Nanobody replacements against a fungal ABM domain protein

The target was an ABM domain-containing protein from the fungal family Botryosphaeriaceae, possibly one domain of a longer chain. The binder was a 119-residue nanobody, numbered here sequentially along its chain. All structures and binding outcomes were computational estimates, and none was measured.

Target sequence: MSGVTVIAVITPKAEHKAVALEGFSRLAAEVEKNEPDCTVFRIHETEEGEFVIFQQYKTKAAWEAHQNSEYSKKARASSEAAGGLAKEPSVKVFSSTGTAGFGPR

Starting binder: QVQLVESGGGLVQAGGSLRLSCGASGTNSPFIGQGWYRQASGKQRELVASILDDGETYYADSVKGRFTISRDNAKNTVYLQMNSLKPEDTAVYYCKALLFEDGRWYSYWGQGTQVTVSS

Modelled complex:
Amino acid sequence: MSGVTVIAVITPKAEHKAVALEGFSRLAAEVEKNEPDCTVFRIHETEEGEFVIFQQYKTKAAWEAHQNSEYSKKARASSEAAGGLAKEPSVKVFSSTGTAGFGPR
Amino acid sequence: QVQLVESGGGLVQAGGSLRLSCGASGTNSPFIGQGWYRQASGKQRELVASILDDGETYYADSVKGRFTISRDNAKNTVYLQMNSLKPEDTAVYYCKALLFEDGRWYSYWGQGTQVTVSS
Repeated sequence: MSGVTVIAVITPKAEHKAVALEGFSRLAAEVEKNEPDCTVFRIHETEEGEFVIFQQYKTKAAWEAHQNSEYSKKARASSEAAGGLAKEPSVKVFSSTGTAGFGPR
Repeated sequence: QVQLVESGGGLVQAGGSLRLSCGASGTNSPFIGQGWYRQASGKQRELVASILDDGETYYADSVKGRFTISRDNAKNTVYLQMNSLKPEDTAVYYCKALLFEDGRWYSYWGQGTQVTVSS
């Protein structure tokens, strides 16, 4: 099956942004070390201060394995437990529409 | 259907103590996290204390040293021991539980229990 692209939008409270970014960096390091089938894991920030984690996985199974990893579950649970989020995280899972648009040059 | 029920609230004089309990029904799955939030009249709901399934705890600065969160061996019951209570602790206290099941995250809230601290 084709690869999976995932966008997670995470909105920390303003006073927790620096701590949240440190947490995302630690999570990214775990993914890079342990998940070779995750081919992209990049943290972005909107002008409104929300973090967008753009992810690509070679297969749906690779994405499911990421979701079930203990370090991923702990990262989410710790953010909730610390009261550091202003909104529930939003996760969108999608794939390419085929030939619409263009890729890297 | 998961249900959370708080108990142990009430009226207490400043300097007194209360112990809140939160029981859960409708699931045998262990919660990854449980916690207490409070909402004073006219204010936003705020975190008071929380505990993860590995025992890690978190406290609001305003309650550190006075409140203690704990859970029993069943892992689906959580307690809040509230000591040295102040009038500013007056609020409705809500239990929250966080579950991960079948690739999905679920948040559950209780109906709340009133705590009133008189001076």

The site was mostly helical, running from target Glu64 to Ala82, with Gly83 and Glu88 in loops. In the starting model, binder Leu52 and Tyr58 of CDR2 covered target Ala77, Ala81 and Ala82, while binder Asp54 and Glu56 paired with target Lys74. From CDR3, Lys96 and Leu98 met target Glu80, and Phe100 and Trp105 lay against target Lys73. Every replacement was in the binder, and each candidate was compared with the baseline, the best design up to that point.

Engineered into the starting design, Tyr58Trp + Leu98Val + Gly103Ser greatly loosened predicted binding. Tyr58 had rested on target Ala81 and Ala82, Leu98 had touched Ala77 and Glu80, and Gly103 had only grazed Gln67. The candidate could not be placed reliably on the target, and the loss could not be assigned to one replacement. The starting design remained the baseline.

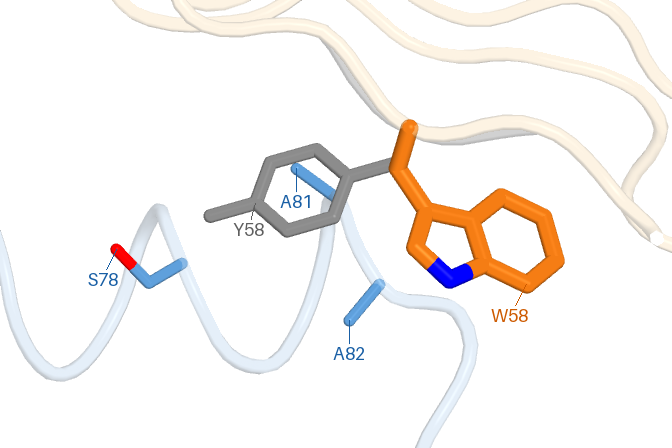
Binder Tyr58Trp laid onto the earlier pose near target Ser78, Ala81 and Ala82, with the old side chain gray, the new one orange and target residues blue. The close-ups each come from a single predicted structure, whose polar contacts are dashed; the discussion ignores those that don't recur across predictions.

The short version for Lys96Met was much worse predicted binding. Lys96 had formed a salt bridge with target Glu80, and no dependable complex emerged without it. Methionine has similar reach but no charge, which suggested that the charge mattered. Lys96 stayed.

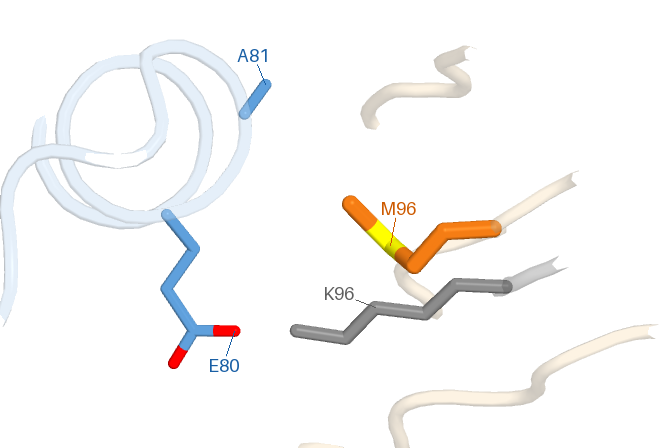
Binder Lys96Met beside target Glu80 and Ala81.

The binder bearing Asp54Leu fell far below the baseline in the prediction. Asp54 had paired with target Lys74, a charge that leucine cannot balance, and the candidate's position on the target was uncertain. Binder Glu56, which shared that lysine, was apparently not enough by itself. Asp54 stayed.

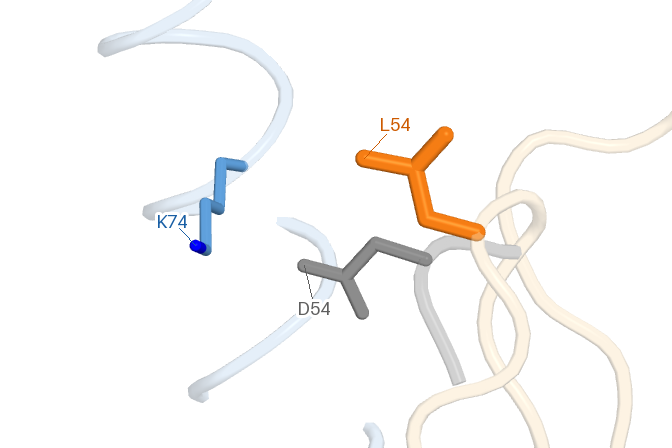
Binder Asp54Leu beside target Lys74.

Leu98Phe was predicted to favor complex formation. The CDR3 ring kept leucine's contacts with target Ala77 and Glu80 and also reached Ala81. Binder Trp105 gained contact with Ala77 and the Gly103 backbone hydrogen-bonded to Gln67, although framework Leu47 left target Gly83. Alanines leave a helix face shallow and open, and the broader side chain probably covered it better. This became the baseline.

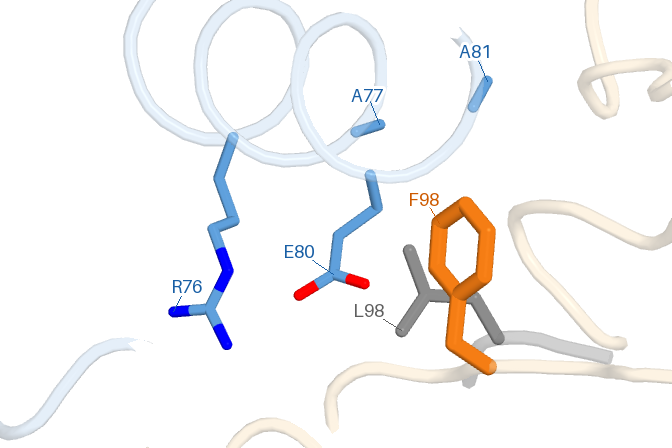
Binder Leu98Phe among target Arg76, Ala77, Glu80 and Ala81.

With Gly33Val, modelled binding held steady. Gly33 in CDR1 had made no consistent contact, whereas valine touched target Ala77, Glu80 and Ala81. However, binder Phe98 gave up both alanines for Arg76, and Phe100 left Gln67, so the new packing may simply have displaced the old. The baseline kept glycine.

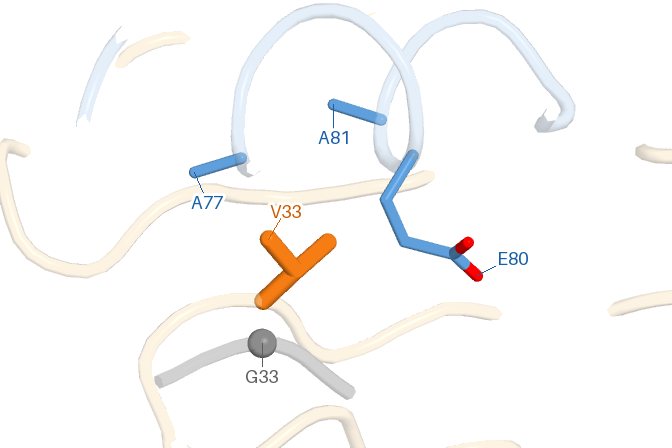
Binder Gly33Val near target Ala77, Glu80 and Ala81.

For Phe100Tyr, the computed verdict was neutral. Phenylalanine had lain against target Gln67 and Lys73. Tyrosine kept the Lys73 contact and hydrogen-bonded to Asn68 and the Gln67 backbone. Meanwhile, binder Gly103 lost its bond to Gln67 and Leu52 lost contact with Lys74, perhaps cancelling the benefit. The baseline was unchanged.

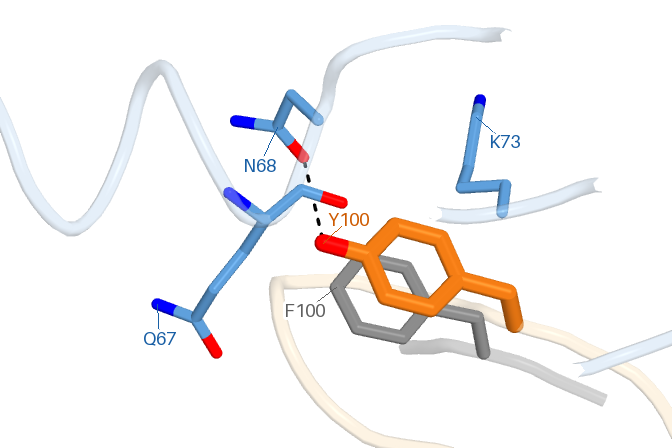
Binder Phe100Tyr beside target Gln67, Asn68 and Lys73.

Introduced into the baseline, Phe98Val sharply loosened predicted binding. The ring had spanned target Ala77, Glu80 and Ala81, and the valine version found no credible pose. Since leucine was workable and phenylalanine better, valine was probably too short to fill this space. Phe98 was retained.

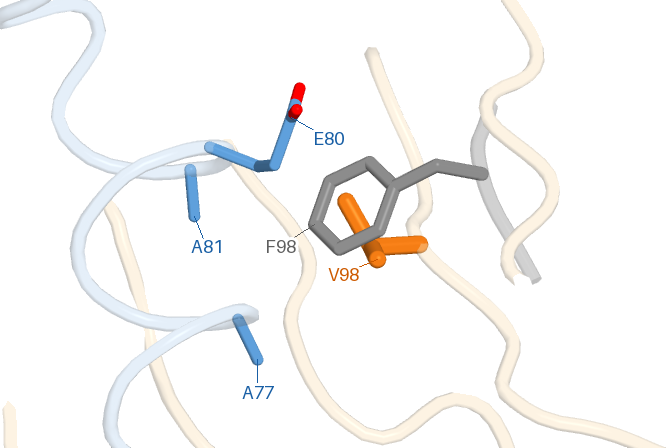
Binder Phe98Val near target Ala77, Glu80 and Ala81.

For Leu52Trp, the short version was a large predicted loss. Leu52 had sat against target Lys74, Ala77 and Ala81. No trustworthy complex was obtained with tryptophan, whose double ring plausibly crowded a space that leucine already filled. Leu52 was retained.

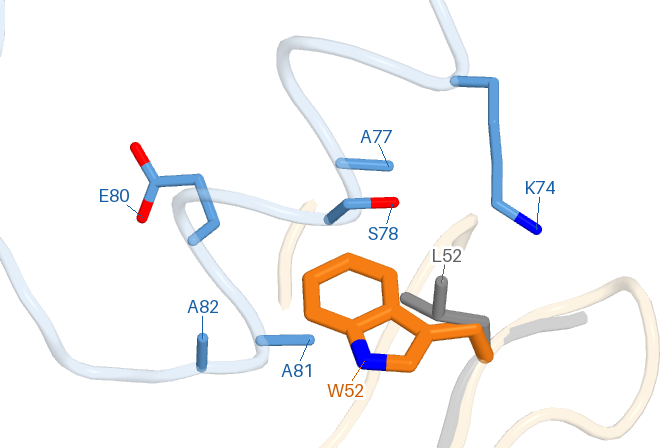
Binder Leu52Trp laid onto the earlier pose among target Lys74, Ala77, Ser78, Glu80, Ala81 and Ala82.

The binder bearing Phe100Tyr + Gly103Leu + Ser107Arg outperformed the baseline in the prediction. Tyr100 again bonded to target Asn68 and the Gln67 backbone. Leu103 exchanged glycine's backbone bond to Gln67 for packing against Glu64 and Gln67. Ser107 had only brushed target Glu80 and Glu88, but arginine formed salt bridges with both, despite the like charge of target Arg76 nearby. Phe100Tyr alone had been neutral, so the gain presumably needed at least one of the other CDR3 replacements, though neither was isolated. All three entered the baseline.

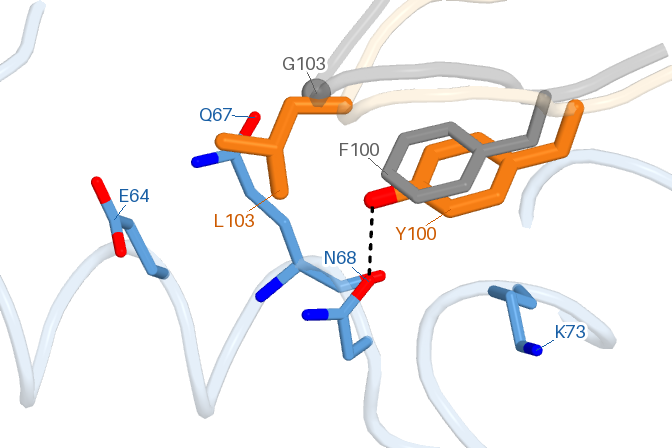
Binder Phe100Tyr and Gly103Leu beside target Glu64, Gln67, Asn68 and Lys73.

Ser50Asn likely left complex formation unaffected. Like serine, asparagine at this CDR2 position touched target Ala81 and hydrogen-bonded to its backbone, so either small polar residue seemed adequate. Binder Tyr58 gained a bond to Ser78, while Lys96 lost packing with Glu80 and Phe98 with Ala81. Ser50 stayed.

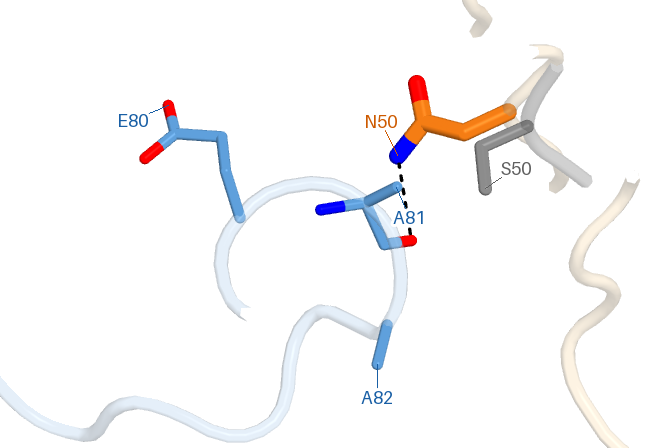
Binder Ser50Asn near target Glu80, Ala81 and Ala82.

With Phe98Val + Leu103Ile + Arg107Gly, modelled binding dropped steeply, and no reliable pose remained. The candidate removed the ring over target Ala77, Glu80 and Ala81, reshaped the side chain facing Glu64 and Gln67, and deleted the charge pairing with Glu80 and Glu88. Phe98Val alone had already caused such a loss in the preceding baseline, so little could be learned about the other two. None was kept.

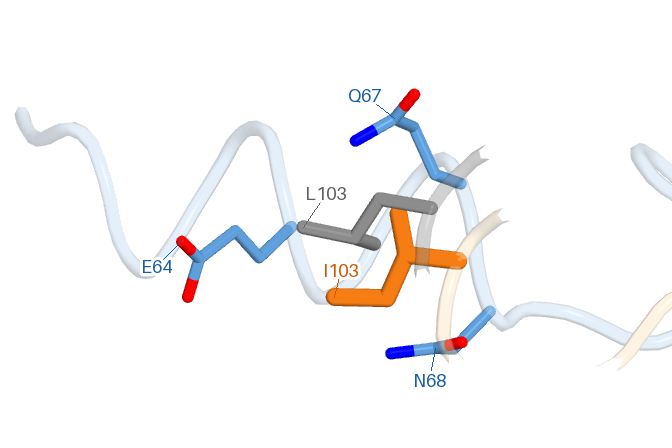
Binder Leu103Ile beside target Glu64, Gln67 and Asn68.

The computed verdict on Tyr58Phe was neutral. Phenylalanine preserved the contacts with target Ala81 and Ala82 and also touched Ser78, suggesting that the tyrosine hydroxyl was dispensable. The baseline kept Tyr58.

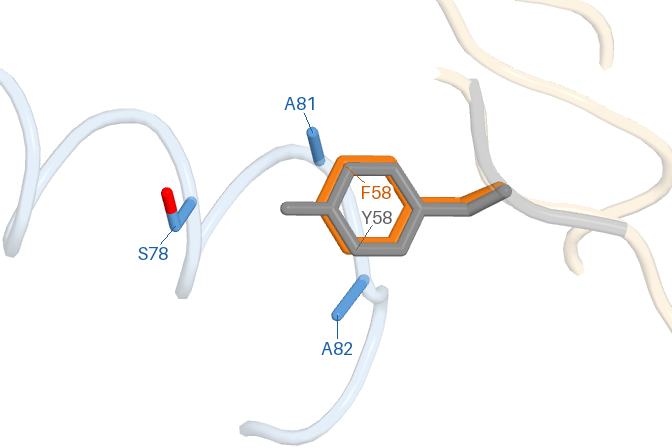
Binder Tyr58Phe beside target Ser78, Ala81 and Ala82.

Engineered into the baseline, Tyr58Asp loosened predicted binding. Aspartate held no steady contact where the ring had covered target Ala81 and Ala82. Binder Ser50 lost its bond to the Ala81 backbone, Leu52 left Ala81, and Lys96 lost packing with Glu80, although binder Tyr37 gained a bond to the Ala81 backbone. A short, charged side chain seemed a poor match for this nonpolar patch, and Tyr58 stayed.

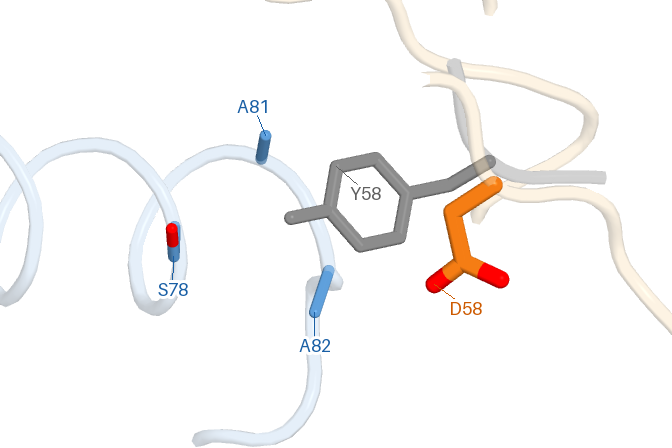
Binder Tyr58Asp near target Ser78, Ala81 and Ala82.

The short version for Leu103Val was no predicted change. Valine still met target Glu64 and Gln67, added Trp63, and bonded to Gln67 through its backbone. Those extra contacts brought no clear advantage, and this edge of the site appeared to accept either aliphatic residue. Leu103 stayed.

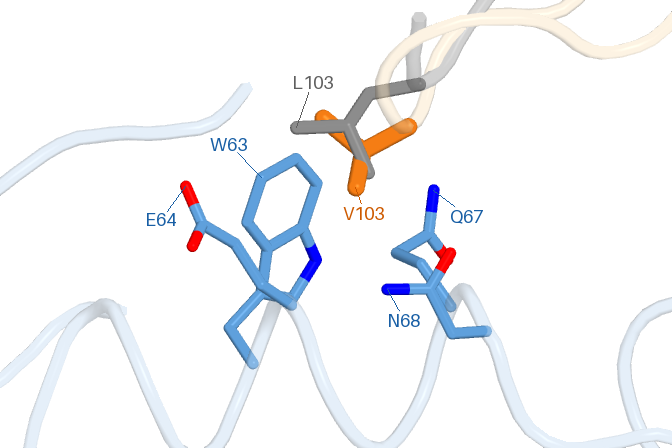
Binder Leu103Val among target Trp63, Glu64, Gln67 and Asn68.

The binder bearing Gly33Val, now alongside Tyr100, Leu103 and Arg107, outperformed the baseline in the prediction. Valine covered target Ala77 and Ala81, where glycine had offered no steady contact. Binder Phe98 again traded those alanines for Arg76, and Trp105 left Ala77. The same replacement had been neutral earlier, so its value may have depended on the altered CDR3, but the contacts did not explain the difference. Val33 joined the baseline.

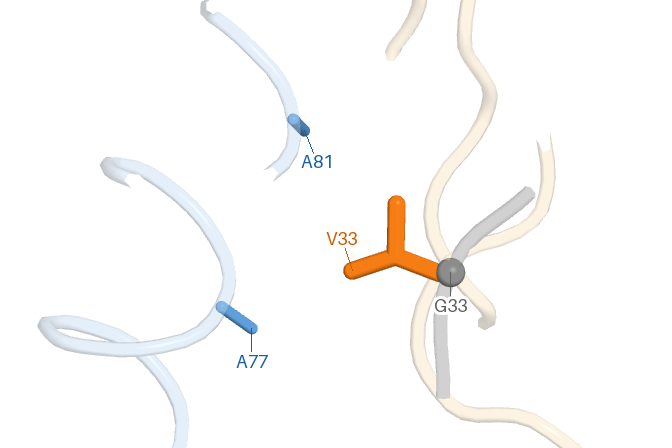
Binder Gly33Val beside target Ala77 and Ala81.

Val33Tyr + Ser50Ile + Arg107Lys was predicted to strongly disfavor complex formation, and its pose was unresolved. Tyrosine added bulk facing target Ala77 and Ala81, isoleucine lacked serine's hydroxyl for bonding to the Ala81 backbone, and lysine kept the charge but lost arginine's broad reach across Glu80 and Glu88. Any of these could have contributed, and none was kept.

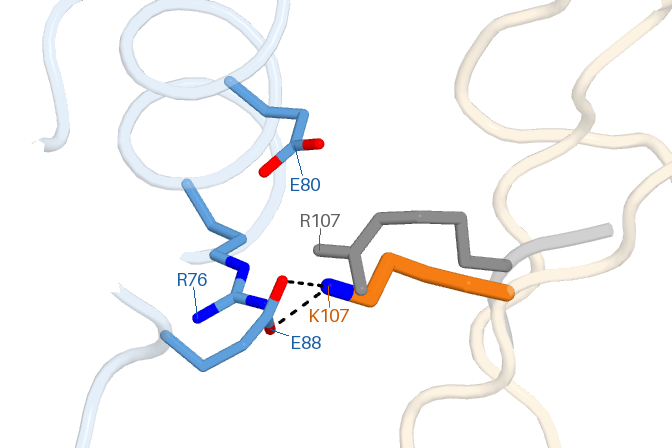
Binder Arg107Lys near target Arg76, Glu80 and Glu88.

The best design therefore carried Gly33Val + Leu98Phe + Phe100Tyr + Gly103Leu + Ser107Arg. Its predicted binding was far better than that of the starting design, and its interface was modelled with confidence.

Final binder: QVQLVESGGGLVQAGGSLRLSCGASGTNSPFIVQGWYRQASGKQRELVASILDDGETYYADSVKGRFTISRDNAKNTVYLQMNSLKPEDTAVYYCKAFLYEDLRWYRYWGQGTQVTVSS

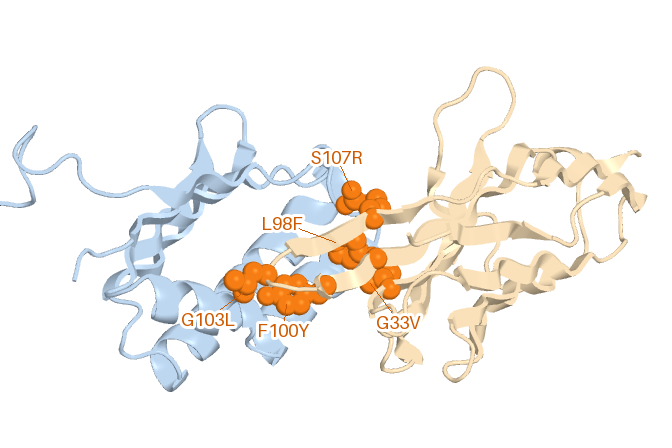
The final complex, with the target pale blue, the binder pale orange and the side chains that differ from the start as orange spheres.

Overall, the predictions favored well-fitted nonpolar cover for target Ala77, Ala81 and Ala82, flanked by complementary charges. On the binder, that meant leucine at 52, tyrosine or phenylalanine at 58, phenylalanine at 98 and, in the later background, valine at 33, with serine or asparagine at 50 bonding to the Ala81 backbone. Binder Asp54 and Glu56 answered target Lys74, while Lys96 answered Glu80. The favored CDR3 also combined an aromatic residue at 100 and Trp105 against target Lys73, leucine or valine at 103 against Glu64 and Gln67, and Arg107 between Glu80 and Glu88, though their separate contributions were not established. The predictions argued against nonpolar substitutes for the charges at 54 and 96, tryptophan at 52, valine at 98 and aspartate at 58.